# Fitting a minibinder to a four-helix bundle

The starting design is a 70-residue minibinder that lays two helices against its target, a four-helix bundle protein from Bacteroidota. Every structure and outcome here is computed, and none comes from an experiment.

Target sequence: MTSNQKAQILEDRLIAFAIRIIKVADNLPKTFSGQHFSKQIVRSGSAPALLYGEARGAQSDKDFRHKSSIALKELRETYINLKIILGAKYLSDHRLKDLIVENNELISIFVATVRSLDKKLNAGRGLADRRA

Starting design: NDDDDPSPEARIRRFLRFKRDIKHLIRVLKKFWQEEEDGGKKERARDFYERMKKLGNRIIARRYRELINN

Predicted complex (target, then binder):
Amino acid sequence: MTSNQKAQILEDRLIAFAIRIIKVADNLPKTFSGQHFSKQIVRSGSAPALLYGEARGAQSDKDFRHKSSIALKELRETYINLKIILGAKYLSDHRLKDLIVENNELISIFVATVRSLDKKLNAGRGLADRRA
Amino acid sequence: NDDDDPSPEARIRRFLRFKRDIKHLIRVLKKFWQEEEDGGKKERARDFYERMKKLGNRIIARRYRELINN
């Protein structure tokens, strides 16, 4: 599988995640707290797809690392909110539990991505630092 | 399964579903922007919607080009 095909698969996966998030938001209660979680998770849950889609157009590893770290932050915020939604029993079906598992898998992918980019950027910085 | 089926019909169905799902996401974000009453939050919601709309349109166009060229 080519690196472009892998990137497209991840982009599609993030978009699918965002769509599943909207389905959760649509089924939350129409109370103050339900509306709060709806707004929070729709933004935070769709941001990783946006950031990754923009990062695929990025021309530097530094910019790609920056956008990836923000996507990771958004995934962690979404994860916490989904767990609160589950614990509050706003939704109790298996699809919410599966979405939380997917959220955690996406977190793992972006942790690995940021670590890989850190190593790459540090290797380049180490080479430049050798000049005295 | 349908996600792995290479047939032209399955490829078209996956593209149309993809397009529909992105348009739905964009509509929800537009609604949140339009319903937001706080000026600062409304400006940020508009910015997010506009960026997501631009991204969504670009990705749809890319997937369409891949569909007709492969």

The binder's first helix runs across the target's Ile15, Ile19, Ile22 and Val42. Its second covers the target's Ser46, Ala47 and Leu50, with arginines reaching acidic residues nearby. Each variant makes one swap in the working design, the best so far, and a swap is kept only if it ranks higher.

## The middle of the interface

What happens with F48V, which shrinks an aromatic side chain on the second helix?

Prediction: Computed binding stays about level. Phe48 lies against the target's Arg43, Ala47 and Leu50, while valine only grazes that leucine. The ring's broader contact apparently adds little.

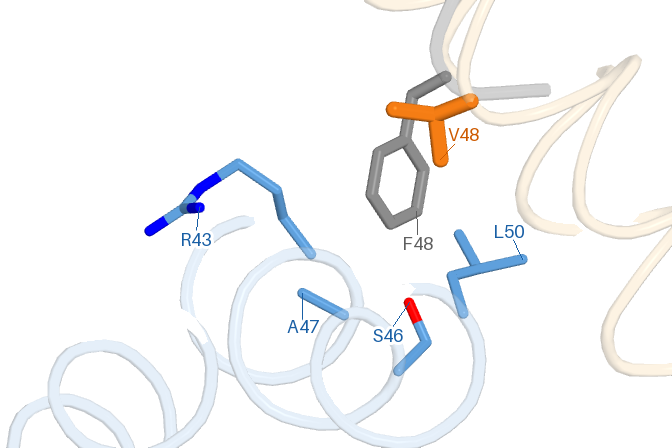
F48V beside target Arg43, Ala47 and Leu50, with the old side chain gray, the new one orange and target residues blue. The close-ups each come from a single predicted structure, whose polar contacts are dashed; the text goes by what most predictions agree on, which may be fewer bonds.

How does F48M fare at the same position?

Prediction: It ranks higher and becomes the working design. Methionine keeps the ring's partners and adds the target's Ser46, perhaps because a flexible chain follows this surface better. Binder Leu55 gains target Ile15 and Ala49, although binder Leu25 leaves target Ser46 and binder Arg63 loses its salt bridge to target Asp12.

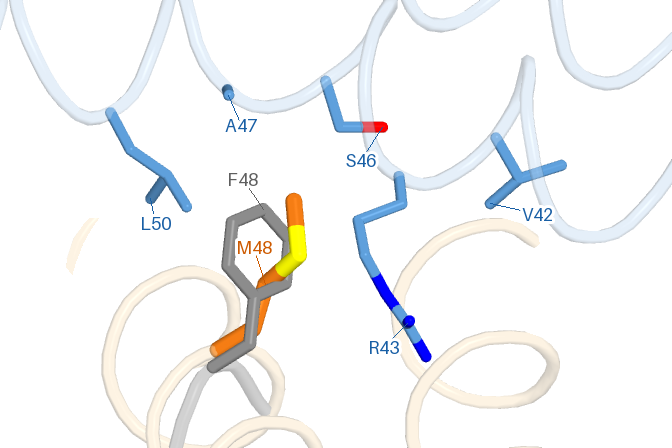
F48M among target Arg43, Ser46, Ala47 and Leu50.

What does D21I do, replacing an acid on the first helix with a hydrocarbon?

Prediction: Computed binding goes down sharply, so Asp21 stays. The aspartate touches the target's Ile19 and forms a salt bridge with its Lys23. With isoleucine, the binder cannot be placed reliably, leaving no new contacts to explain the drop.

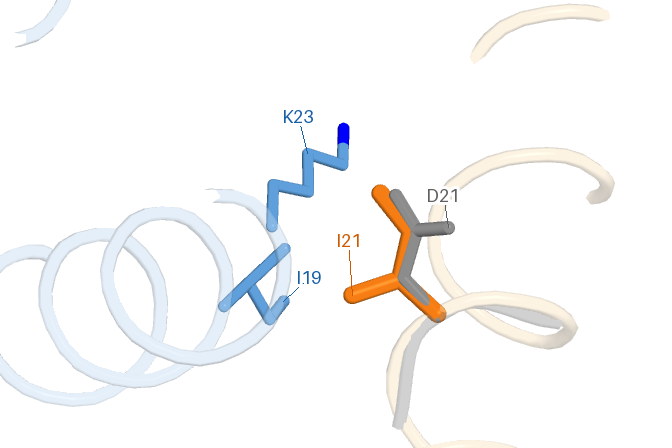
D21I laid onto the earlier design's pose, near target Ile19 and Lys23.

What if M52W puts a large ring on the second helix?

Prediction: Computed binding goes up, and the swap is kept. Met52 touches the target's Ser46 and Leu50. Tryptophan also reaches the target's Ile15, Ala18 and Ala49, and hydrogen bonds to that serine's backbone. A broad nonpolar ring with a hydrogen bond donor seems to suit this spot, even though the binder's Ile22, Met48 and Leu55 give up some contact.

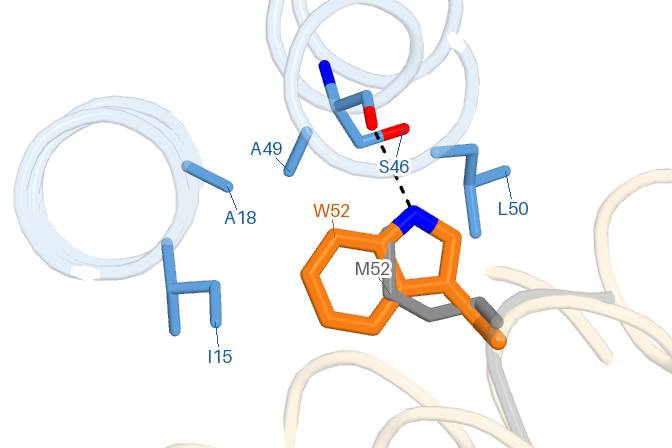
M52W among target Ile15, Ala18, Ser46, Ala49 and Leu50.

## The polar edges and the binder's tip

How does R62K, an exchange of positive side chains, compare?

Prediction: The ranking hardly moves. Arg62 rests against the target's Gln8 and pairs with its Asp12, whereas lysine finds no lasting partner. These edge contacts appear dispensable.

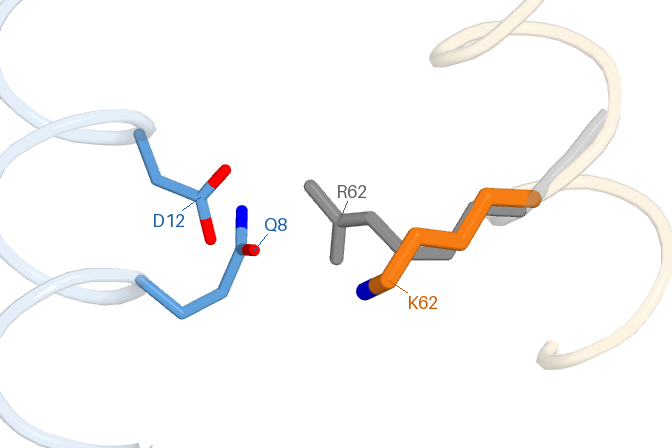
R62K near target Gln8 and Asp12.

What about N1D, at the start of the binder chain?

Prediction: Computed binding is essentially unchanged. Neither residue holds on to the target from this loop. Farther away, binder Leu55 picks up target Ala49 without evident benefit.

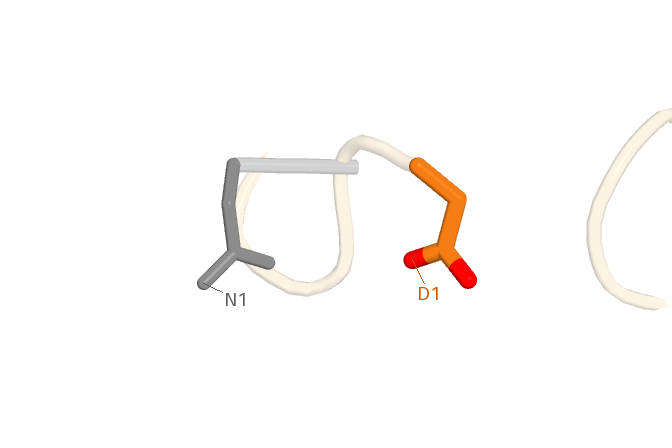
N1D, with the old binder laid onto the new pose and no target residue close enough to draw.

What comes of lengthening the acid at position 21 with D21E?

Prediction: This variant ranks alongside the working design. Glutamate preserves both the contact with target Ile19 and the salt bridge to target Lys23, as its similar chemistry would suggest. Binder His24 stops resting on target Ile22 and Asp26, with no apparent net cost.

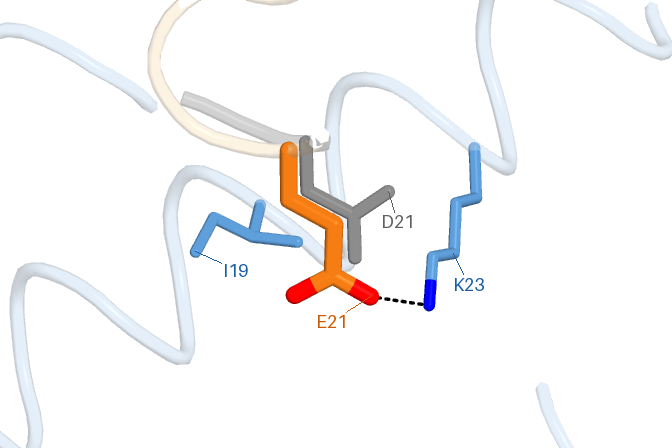
D21E beside target Ile19 and Lys23.

## The patch around the target's Gly53

What does L55W do on the second helix?

Prediction: Computed binding holds steady, and the swap is left behind. Leu55 touches the target's Ile15 and Leu50, and tryptophan extends to its Glu11, Ala49 and Gly53. However, binder Trp52 loses target Ile15 and Ala18, so gains and losses may cancel.

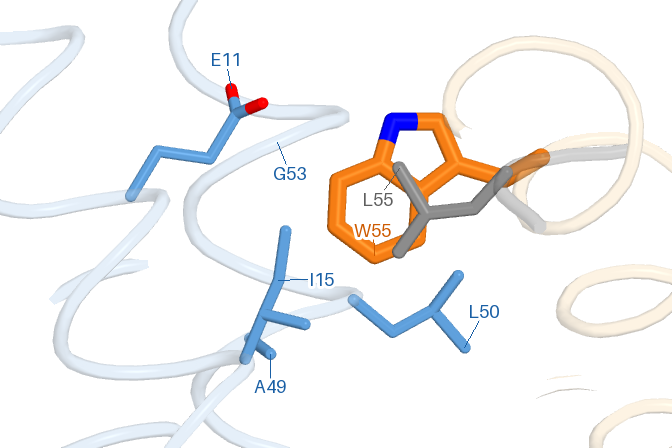
L55W among target Glu11, Ile15, Ala49, Leu50 and Gly53.

And L55F, with a different aromatic ring?

Prediction: It ranks higher, so Phe55 joins Met48 and Trp52. Phenylalanine reaches the same target residues as tryptophan, including Gly53, whose lack of a side chain may leave room for a ring. Binder Arg63 regains target Asp12, and binder Leu25 shifts from target Ile22 to Ser46. The smaller ring may fit more easily, though its contacts alone do not distinguish it from tryptophan.

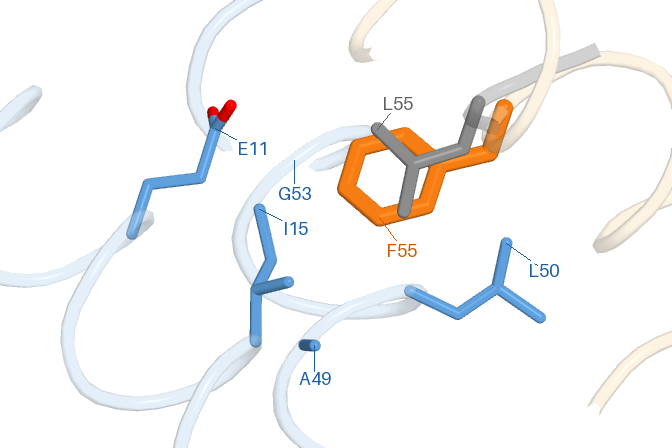
L55F among target Glu11, Ile15, Ala49, Leu50 and Gly53.

## The first helix beside the target's Val42

How does the slightly longer side chain of V28L fare?

Prediction: There is no real change in rank. Valine and leucine both touch the target's Ile22 and Val42, so the extra carbon finds no new partner.

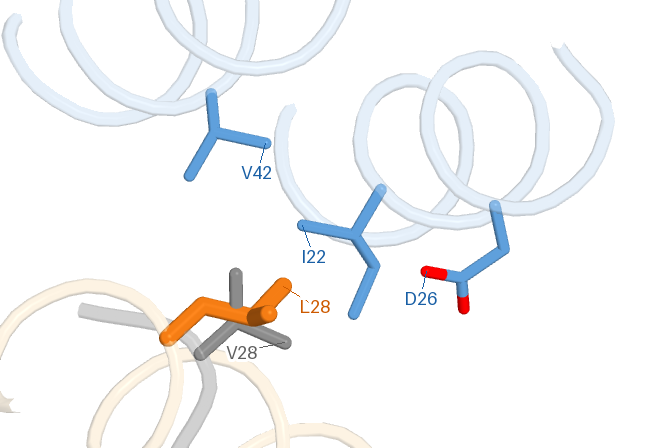
V28L near target Ile22 and Val42.

What if F32M trades a ring for a flexible chain?

Prediction: Computed binding remains comparable. Like phenylalanine, methionine leans on the target's Lys39 and Val42, suggesting that this contact needs no aromatic ring.

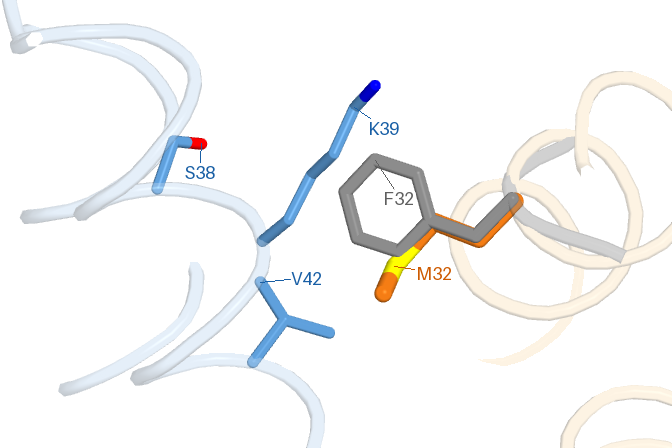
F32M beside target Lys39 and Val42.

What happens when F32D brings a negative charge there?

Prediction: The variant ranks about the same. Aspartate leaves the target's Lys39 and Val42 for a salt bridge with its Arg43, which binder Glu36 also engages. Charge pairing may make up for the lost nonpolar contact.

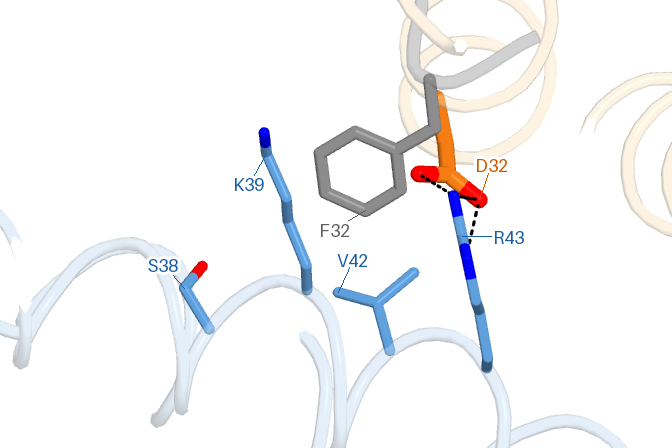
F32D near target Lys39, Val42 and Arg43.

And F32I, with a branched hydrocarbon?

Prediction: Again, computed binding is level. Isoleucine keeps the ring's contacts with target Lys39 and Val42. The position looks tolerant, and Phe32 remains in the working design.

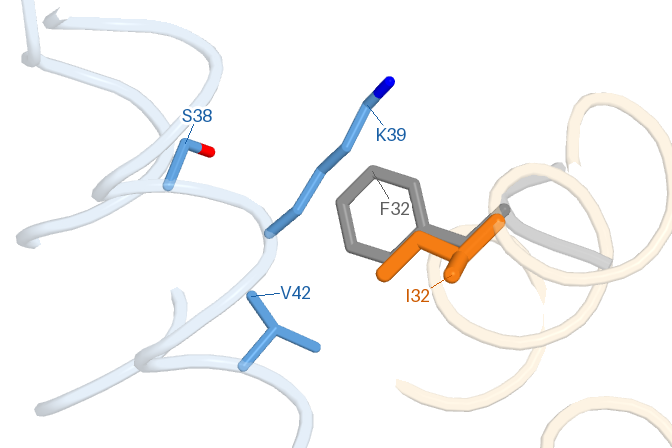
F32I beside target Lys39 and Val42.

## Across the target's Ser46, Ile19 and Ile22

What does W52K do, putting a positive charge on the second helix?

Prediction: It ranks far lower, and Trp52 stays. Tryptophan touches the target's Ser46, Ala49 and Leu50, hydrogen bonding to that serine's side chain and backbone. Lysine hydrogen bonds to target Ser46 and the backbone of target Arg43, but misses Ala49. The binder's Met48 and Phe55 also lose target Ala47 and Gly53, respectively. Hydrogen bonds probably cannot repay the cost of removing the ring and placing a charge in largely nonpolar surroundings.

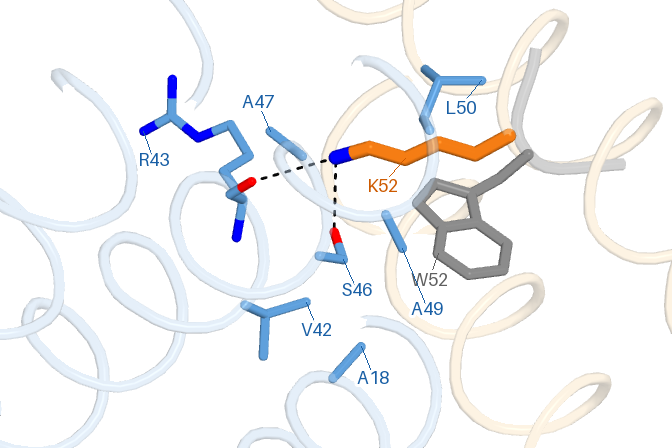
W52K among target Arg43, Ser46, Ala49 and Leu50.

How does D21V, a small nonpolar replacement for the acid, compare?

Prediction: Computed binding scarcely shifts, and the swap is not kept. Valine retains target Ile19 and gives up the salt bridge to target Lys23. That bridge therefore seems optional, and its loss alone is unlikely to explain the isoleucine result.

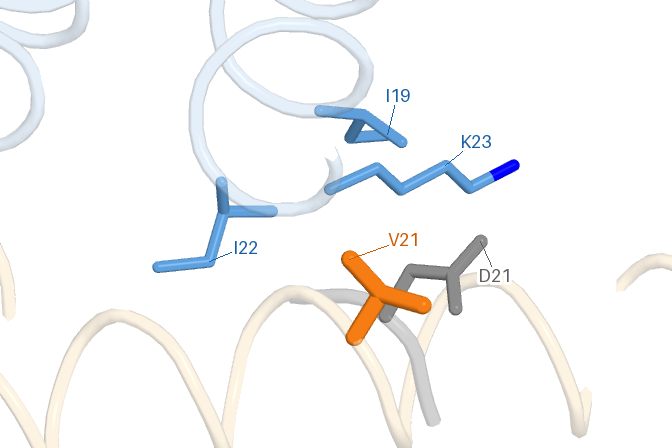
D21V near target Ile19 and Lys23.

What follows when L25H sets a polar ring on the first helix?

Prediction: Computed binding goes down, so Leu25 stays. Leucine touches the target's Ser46, while histidine adds a hydrogen bond to it and reaches target Ala18 and Ile22. Binder Phe55, meanwhile, loses target Gly53. Burying a polar ring beside nonpolar side chains may cost more than the new contacts return.

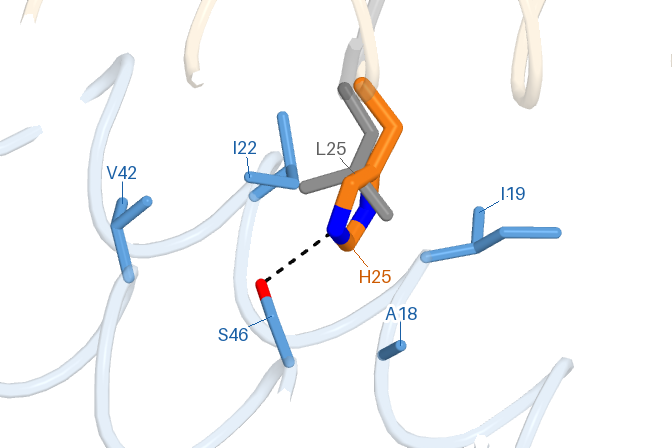
L25H among target Ala18, Ile22 and Ser46.

What about H24Y, one position earlier?

Prediction: It ranks about even and is not carried forward. Tyrosine keeps histidine's hydrogen bond to target Asp26 and also lies against that residue and target Ile22. Binder Val28 loses target Ile22 and Val42, possibly offsetting the gain.

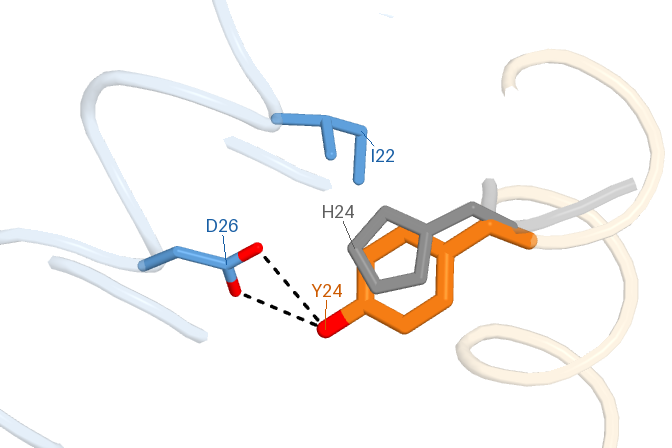
H24Y beside target Ile22 and Asp26.

## The whole interface

The best design carries F48M, M52W and L55F. It ranks far higher than the start, and its interface is predicted with confidence.

Final design: NDDDDPSPEARIRRFLRFKRDIKHLIRVLKKFWQEEEDGGKKERARDMYERWKKFGNRIIARRYRELINN

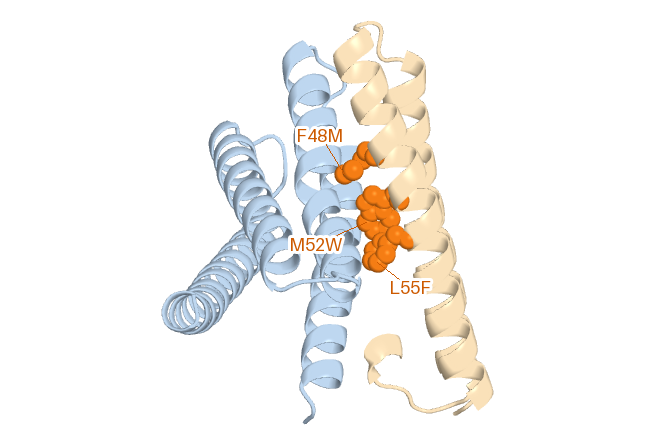
The final complex, with the target pale blue, the binder pale orange and side chains that differ from the start as orange spheres.

The predictions favor a closely fitted nonpolar stripe on the binder's second helix. That means flexible methionine at 48 against target Arg43, Ser46 and Ala47, tryptophan at 52 covering and hydrogen bonding to target Ser46, and phenylalanine at 55 spanning target Ile15, Leu50 and Gly53. Extra bulk alone does not seem to help, since tryptophan at 55 brings no gain.

On the first helix, they favor leucine over histidine at 25 and accept either acid or valine at 21. Binder positions 24, 28, 32 and 62 tolerate the swaps tried. For computed binding, the choices to avoid are isoleucine at 21, lysine at 52 and histidine at 25, even though the last two form hydrogen bonds with the target.